# A nanobody against a peptidylprolyl isomerase

The binder covered a surface built from strands, loops and short helical stretches of a peptidylprolyl isomerase, where aromatic and aliphatic side chains lay among charged ones and exposed backbone. All structures were modelled, and each effect came from comparing predicted interfaces, so nothing here was measured.

Target sequence: MFRTSITRIARFNQLTPSISTIRPFSQTVARMTIPSLPGLQVEVTQEGSGVETKRGDTIDVHYTGTLTDGKKFDSSRDRNSPLTFTVGSGQVIKGWDEGLLGMKVGEKRILTIAPALGYGARGVGGVIPPNATLIFDTELVAIK

Starting nanobody: EVQLVESGGGLVQAGGSLRLSCVASGIDISPWPTAWYRQPPGNERDWVATIFNDIITYADSVKGRFTVSRDNAKNTLYLQMNSLEPEDTATYYCWDAGYKIWGQGTLVTVSS

The predicted pose of the binder on its target:
């Protein structure tokens, strides 16, 4: 049970046949901030199904990475090829290794990653400036 | 073990060319940015070029003279250096942004 800033997830309650009124608005997944490391914000924007990712899983992820000013620096969708890697193993930046755990196939998350969990003061020359906060719009495509 | 190994450095006369290689083992370099940096004697490590998927960028000082490429089947990053000048003298390092690791470097000396 999370004791901090949990955005409420609302679902239709259809437990008995007594309710005939359709709610005036479709409930979408409310922004749900998952507790994580300091400097990592994880927001679930679309539910998935099935088993959850765990450390050591090989997974396929689609993503679009942007800086805080909105500038895109990379997207697997531009290549029509998801990124395949082993999560929780140090193959990717720390923000991904932690932010993509507990994720179900078809789930989408926005990861907001402080520099210490990304590329730090060095950045990536020509692509990511020093001390950049990174925003990744991610989708879990498969667990292999 | 995860490592990057640079090679191809050496002594070359100004105006000459050299091709550096960086072979990765224990990791796949294709998913993340890979880059060349250089450290001139007694100076800070400077960025040279980055390849990230289809995005290729160069420092202004090397544009038009240096070309970075990657052979994913060989897990190898290359730096073709043409029209070399004495100021290109440095130890050249490859960098993998996924693991945030460096190679050990290869020395390039450009003589007048």
């Amino acid at each position: 049970m999370f004791r901090t800033s949990i955005t409420r997830i609302a679902r239709f309650n259809q437990l008995t046949p007594s309710i005939s009124t359709i709610r005036p608005f479709s409930q979408t997944v409310a922004r749900m901030t998952i507790p994580s490391l300091p400097g990592l914000q994880v927001e679930v924007t679309q539910e998935g199904s099935g088993v959850e990712t765990k450390r050591g899983d090989t997974i396929d992820v689609h993503y679009t990475g942007t800086l805080t000013d909105g500038k895109k620096f990379d997207s697997s969708r531009d290549r029509n090829s998801p990124l395949t890697f082993t999560v929780g193993s140090g193959q990717v930046i720390k923000g991904w290794d932690e932010g993509l755990l507990g994720m179900k196939v078809g789930e989408k998350r926005i990861l907001t990653i402080a520099p210490a969990l990304g590329y730090g003061a060095r950045g990536v020359g020509g692509v990511i400036p020093p001390n950049a906060t990174l925003i990744f719009d991610t989708e879990l495509v498969a667990i292999k | 073990e995860v490592q990057l190994v640079e090679s191809g450095g050496g002594l070359v006369q100004a105006g000459g060319s050299l091709r550096l290689s960086c072979v990765a083992s224990g990791i796949d370099i294709s998913p993340w940015p890979t880059a060349w940096y250089r450290q001139p004697p007694g100076n800070e490590r400077d960025w040279v070029a980055t390849i990230f998927n289809d995005i290729i960028t160069y420092a202004d000082s090397v544009k038009g003279r240096f070309t970075v490429s990657r052979d994913n089947a060989k897990n190898t990053l290359y730096l073709q250096m043409n029209s070399l000048e004495p100021e290109d003298t440095a130890t050249y390092y490859c960098w993998d942004a996924g693991y945030k690791i460096w190679g050990q470097g290869t020395l390039v000396t450009v003589s007048s």

Residues are numbered sequentially along each chain, without an antibody numbering scheme. Every substitution was made in the binder, on the best design so far.

## The loops around Gln91 and Gly125

In round 1, T50N/Y99H was predicted to impair binding. In CDR2, Thr50 had hydrogen-bonded to the backbone of target Gly125 and rested against Val127, while Tyr99 in CDR3 had lain against target Gly90 and Gln91. The variant could not be placed on the target with confidence, and neither substitution could be blamed alone. The starting design was retained.

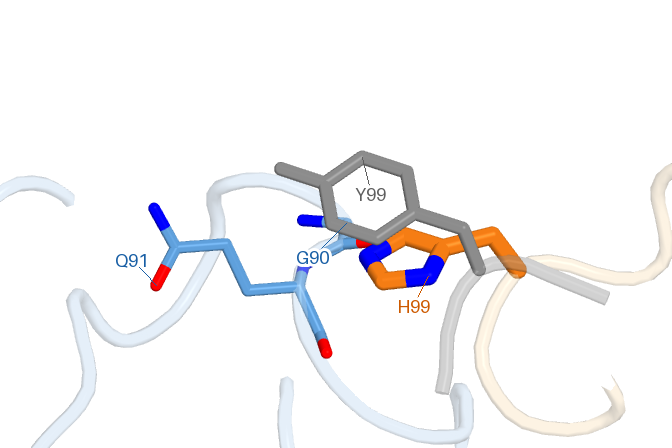
Y99H near target Gly90 and Gln91, with the old side chain in gray, the new one in orange and target residues in blue. In every panel, a dashed line is a polar contact in that particular model; some don't hold up in repeat predictions, and the text doesn't count them.

Round 2 introduced W32L, and the modelled hold on the target became firmer. This CDR1 tryptophan had contacted target Leu83, Val92, Trp96 and Tyr119, whereas leucine only grazed Gln91. Binder Pro33 gained contact with Tyr119, although framework Tyr37 lost its hydrogen bond to target Gly125. The bulky indole may have kept neighbouring residues from settling against the target. W32L was carried forward.

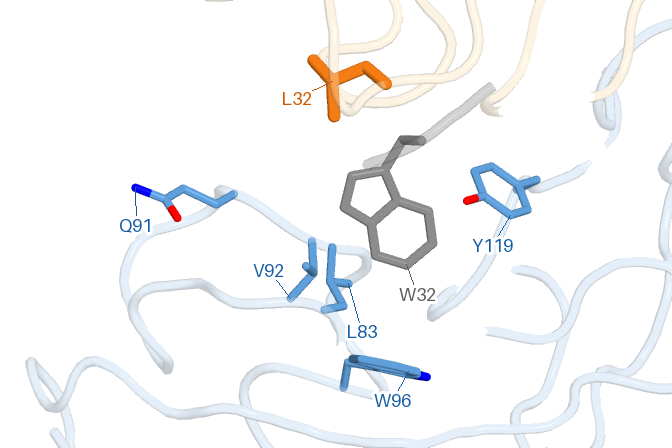
W32L with target Leu83, Gln91, Val92, Trp96 and Tyr119.

Y99F, in round 3, was expected to weaken binding. Tyr99 by then only brushed target Gly90, and phenylalanine leaned on Gln91. The contacts did not explain the loss, though removing the hydroxyl may have suited this polar loop poorly. Tyrosine stayed.

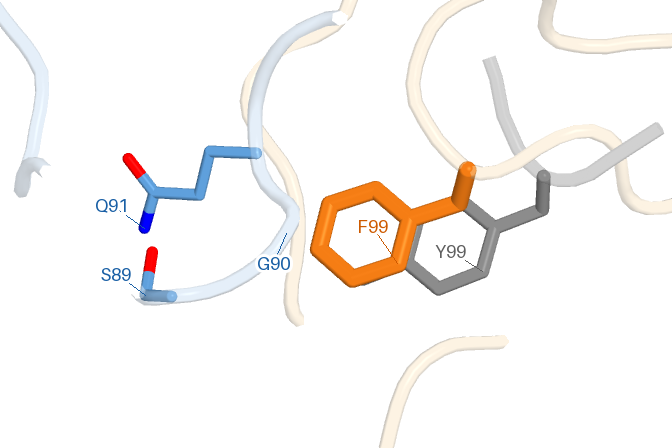
Y99F beside target Ser89, Gly90 and Gln91.

With A97K in round 4, predicted association was strongly disfavored. Ala97 in CDR3 had sat against target Tyr119, and the lysine variant had no reliable binding pose. A site that fitted a methyl group probably lacked room for a long, charged side chain, so alanine remained.

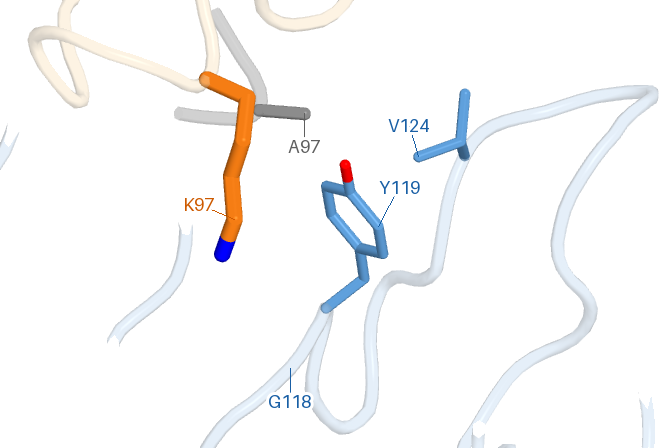
A97K with target Gly118, Tyr119 and Val124.

## CDR2 and the surface from Asp74 to Val127

Round 5 evaluated N53G, and the computed verdict was beneficial. Binder Asn53 had hydrogen-bonded to target Asp74 and contacted Arg79, both of which glycine scarcely reached. However, neighbouring Phe52 gained contacts with target Val124 and Ile128. Glycine plausibly let the loop seat that ring better, and the nonpolar packing outweighed the lost hydrogen bond. N53G joined W32L.

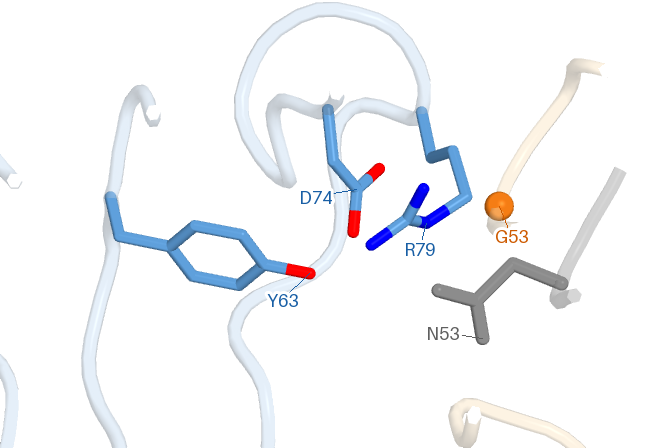
N53G with target Tyr63, Asp74 and Arg79.

When introduced in round 6, T57F impaired predicted binding. Thr57 in CDR2 had touched target Gly126, while phenylalanine lay against Val127. Binder Tyr37 regained its bond to Gly125, but Pro33 and Phe52 lost target Tyr119, and Ile55 lost Val127. The added ring seemed to displace more useful packing than it supplied, and it was dropped.

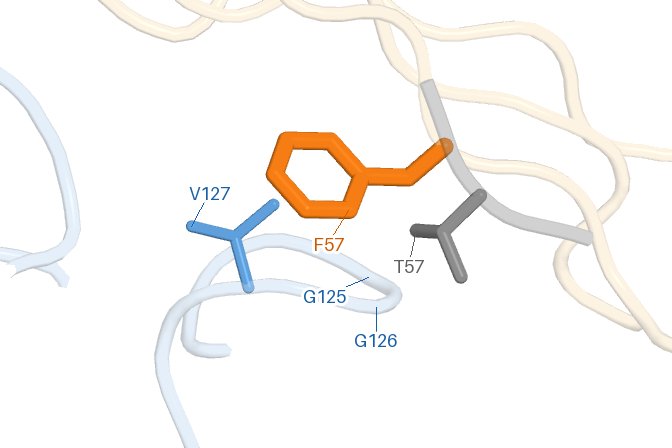
T57F beside target Gly125, Gly126 and Val127.

In round 7, the modelled hold of T50S/F52M was about as firm as that of the best design so far. Serine preserved the hydrogen bond from position 50 to the target's Gly125 backbone. Methionine, like Phe52, contacted target Phe73, Tyr119, Val124, Val127 and Ile128, but it missed Asp74. Binder Thr57 gained a bond to Gly125, and Ile55 lost Val127. A small hydroxyl and a large hydrophobic side chain apparently filled much the same roles as before. The pair was not adopted.

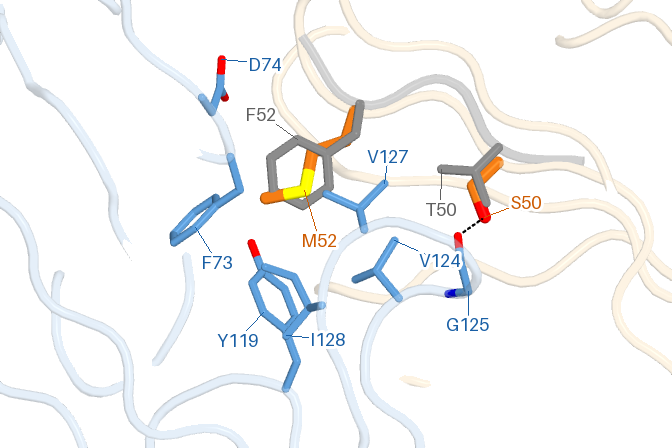
T50S/F52M with target Phe73, Tyr119, Val124, Gly125, Val127 and Ile128.

D54W/W95Q, in round 8, was expected to make binding much weaker. Asp54 in CDR2 had lain against target Arg79, whereas tryptophan only skimmed Asp78. In CDR3, glutamine retained little of Trp95's contact with target Arg122. Binder Phe52 also lost Tyr119 and Val124, and Lys100 lost its hydrogen bond to the target's Gly118 backbone. An indole offers arginine a broad face to lie on, so its removal may have mattered, but the two effects could not be separated. Both were discarded.

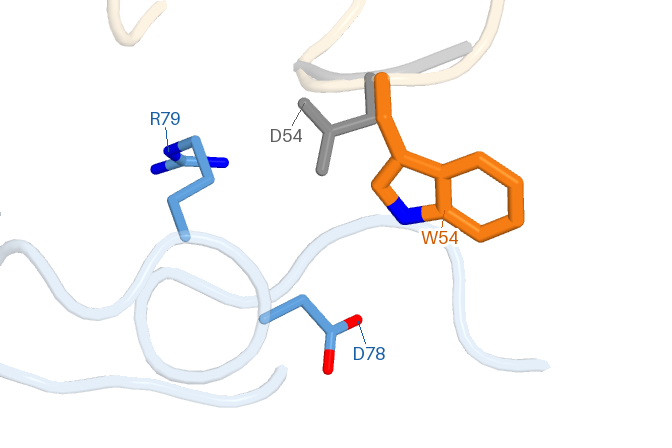
D54W near target Asp78 and Arg79.

For G53R in round 9, association was computed to be less favorable. Where glycine had made little contact, arginine formed a salt bridge with target Asp74, hydrogen-bonded to Tyr63 and touched Arg79 and Leu83. It also brought its positive charge close to that of Arg79, and binder Phe52 lost target Phe73, Tyr119 and Val124. Repulsion and disturbed packing probably cost more than the new bonds returned. Glycine was kept.

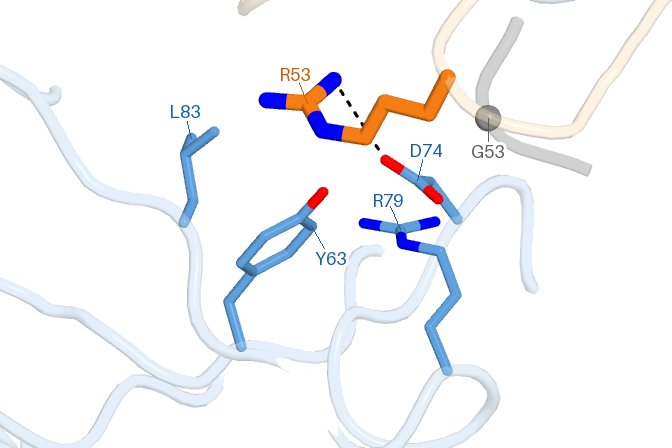
G53R among target Tyr63, Asp74, Arg79 and Leu83.

## The flanks at Arg122 and Arg79

Round 10 tested Y99R/K100D, which was predicted to be beneficial. Tyr99 had rested on target Gly90 and Gln91, and arginine only lightly touched Ser89 through Gln91. Its CDR3 neighbour Lys100 had bonded to the target's Gly118 backbone and contacted Tyr119, while aspartate instead formed a salt bridge with Arg122. Binder Leu32 also gained target Val92, and Trp95 gained Val124. Placing a negative charge near Arg122 was a plausible advantage, though neither substitution was tested alone. Both were carried forward.

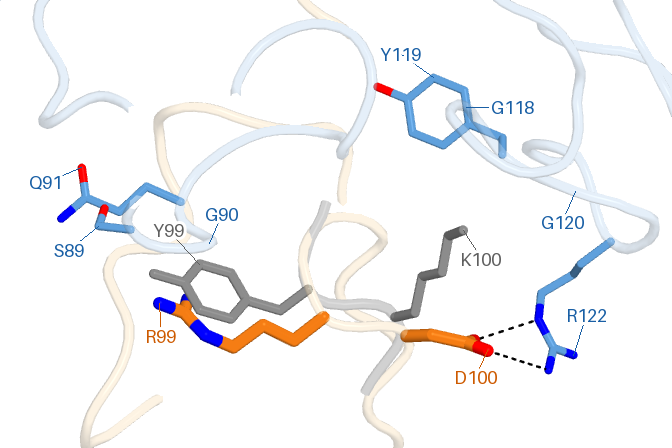
Y99R/K100D with target Ser89, Gly90, Gln91, Gly118, Tyr119 and Arg122.

Introducing G53R/I55V in round 11 impaired modelled binding. Unlike glycine, Arg53 again bonded to target Tyr63 and pressed against the like-charged Arg79, this time without the salt bridge. The shorter valine barely reached target Phe73 and Val127, which Ile55 had contacted. Binder Phe52 lost the same partners as in round 9, suggesting that arginine was again disruptive. Neither change was kept.

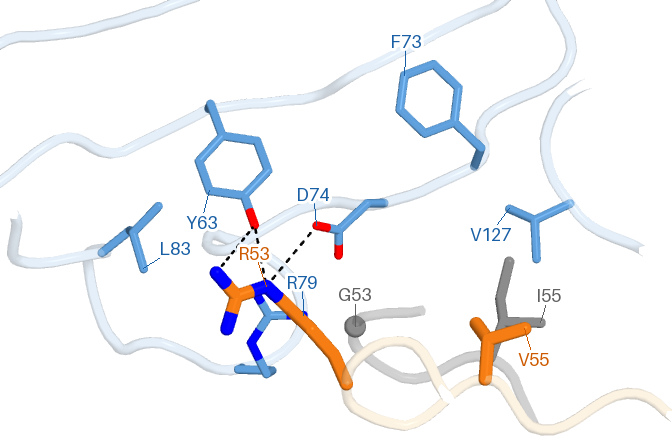
G53R/I55V with target Tyr63, Phe73, Asp74, Arg79 and Val127.

## CDR1 and the patch around Val92

In round 12, L32T gave a firmer predicted hold than the best design so far. Leucine had contacted target Gln91 and Val92, and threonine kept only Val92. Meanwhile, binder Pro31 settled against target Leu83 and Phe85, and Arg99 against Gly90. As in round 2, a smaller residue at position 32 appeared to let others approach more closely. Threonine was adopted.

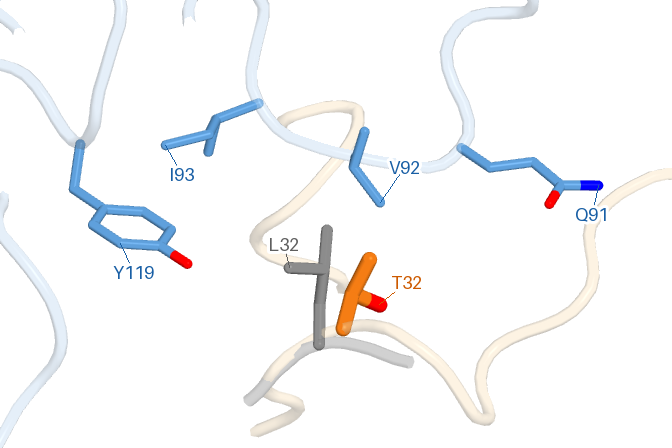
L32T with target Gln91, Val92, Ile93 and Tyr119.

S30F, in round 13, was expected to weaken binding. Ser30 in CDR1 had grazed target Leu83, but phenylalanine found no consistent partner. Binder Arg99 gained contact with target Gln91 but lost a hydrogen bond to the Ser89 backbone, while Pro31 lost Phe85 and Thr32 lost Val92. The ring may have unsettled the loop without burying itself. Serine stayed.

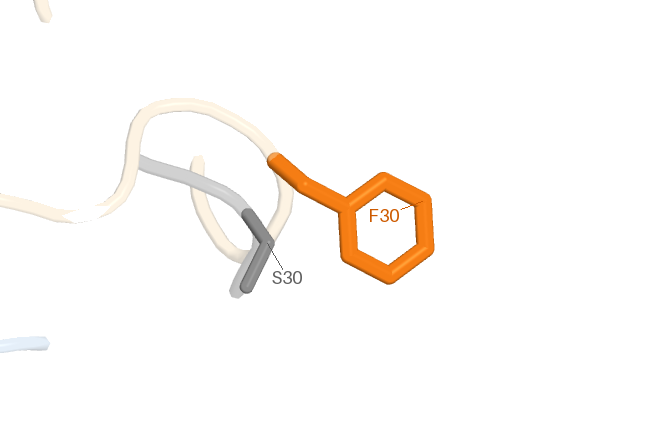
S30F, with no target residue close enough to be drawn.

With G98S in round 14, predicted association was roughly on par with the best design so far. Gly98 in CDR3 had lightly touched target Gly90 through Ile93, and serine made fuller contact with Val92. Binder Thr32 lost that same valine, and Arg99 lost its bond to target Ser89. Gains and losses seemed to cancel, and glycine was retained.

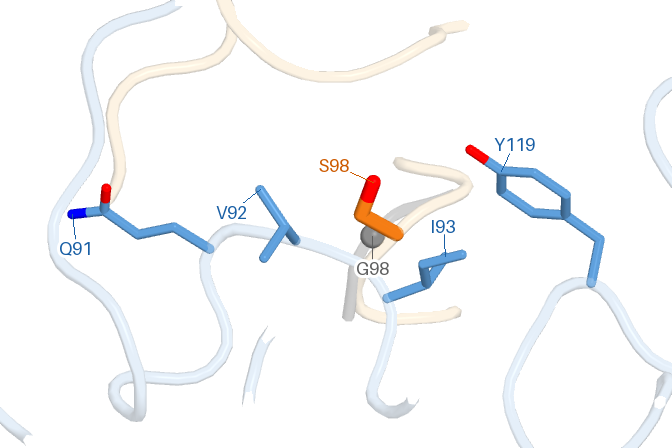
G98S with target Gln91, Val92, Ile93 and Tyr119.

## The Arg122 loop and the strand at Asp74

Round 15 examined T50H, and the computed verdict was strongly detrimental. Thr50 had bonded to the target's Gly125 backbone, and with histidine no dependable pose emerged. Given the serine and asparagine variants, this suggested a tight site suited to a small hydroxyl side chain. Threonine remained.

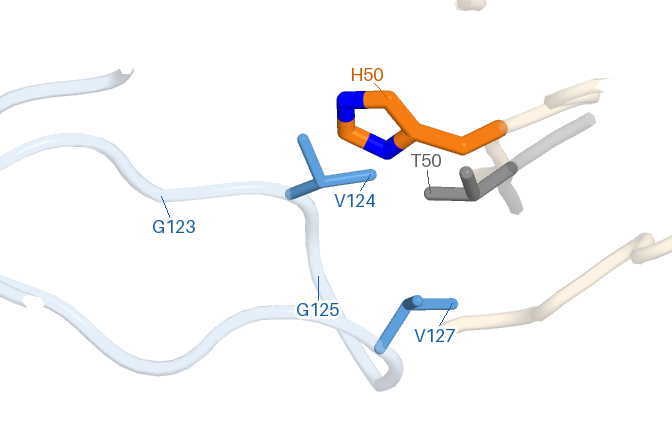
T50H with target Gly123, Val124, Gly125 and Val127.

In round 16, D28S/W95D was predicted to impair binding. Asp28 in CDR1 had brushed target Gln91, and serine made no lasting contact. Aspartate at 95 formed a salt bridge with target Arg122 in place of tryptophan's packing on Arg122 and Val124. Binder Pro33 and Ala97 picked up Val124, but Pro31 lost target Phe85, Thr32 lost Val92, and Arg99 lost its bond to Ser89. Charge pairing may have been a poor replacement for the indole's surface, although D28S could also have contributed. The pair was set aside.

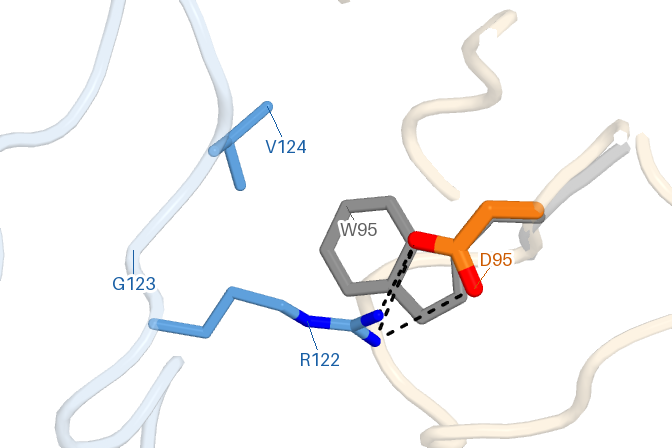
W95D with target Arg122, Gly123 and Val124.

In round 17, D54G/I55T made the modelled hold firmer. Asp54 had contacted target Arg79 and formed a salt bridge with it, whereas glycine hydrogen-bonded through its backbone to Asp74. Ile55 had lain against target Phe73 and Val127, and threonine only skimmed Phe73 and Asp74. A more flexible CDR2 turn may have allowed the backbone bond, but the contacts did not fully explain the gain or show which substitution produced it. Both were kept.

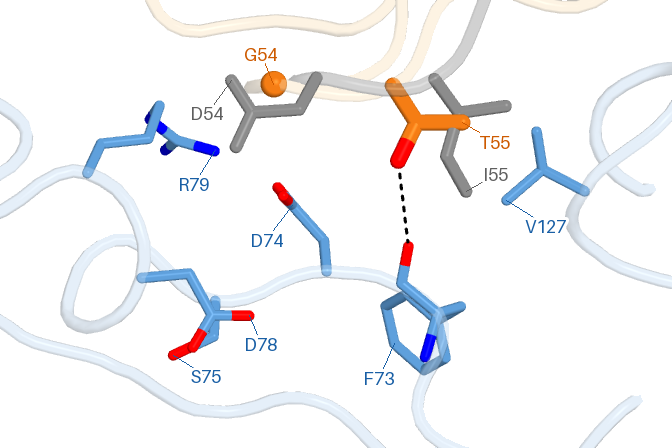
D54G/I55T with target Phe73, Asp74, Arg79 and Val127.

## The complete interface

The best design overall carried W32T/N53G/D54G/I55T/Y99R/K100D. It was predicted to bind far better than the starting nanobody, and its interface was modelled with confidence.

Final nanobody: EVQLVESGGGLVQAGGSLRLSCVASGIDISPTPTAWYRQPPGNERDWVATIFGGTITYADSVKGRFTVSRDNAKNTLYLQMNSLEPEDTATYYCWDAGRDIWGQGTLVTVSS

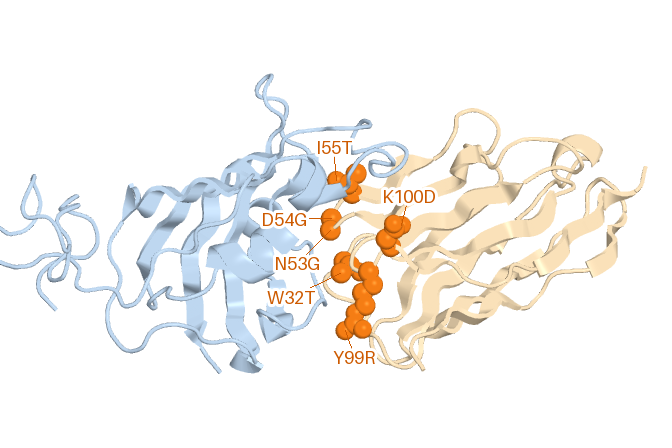
The final complex, with the target in pale blue, the binder in pale orange and side chains that differ from the start as orange spheres.

The predictions favored a large hydrophobic side chain at binder position 52, against target Phe73, Tyr119, Val124, Val127 and Ile128. They also favored a small hydroxyl residue at 50, which joined framework Tyr37 and Trp47 in bonding to the target's Gly125 backbone. Binder Trp95, Trp102 and the acidic Asp100 surrounded target Arg122, and Arg99 bonded to the backbone of target Ser89 and Gly90. Compact binder residues completed the surface, with Pro33 and Ala97 on Tyr119, and Pro31 on Leu83 and Phe85.

Small residues were preferred nearby: threonine at 32, glycine at 53, and glycine at 54 together with threonine at 55. The predictions argued against bulk at 30, 32, 50 and 57, lysine at 97, phenylalanine at 99, and arginine at 53 beside target Arg79. Replacing Trp95 also looked unfavorable, though it was only tried alongside other substitutions. New contacts generally did not help when they came at the expense of packing by binder Phe52 or Pro31.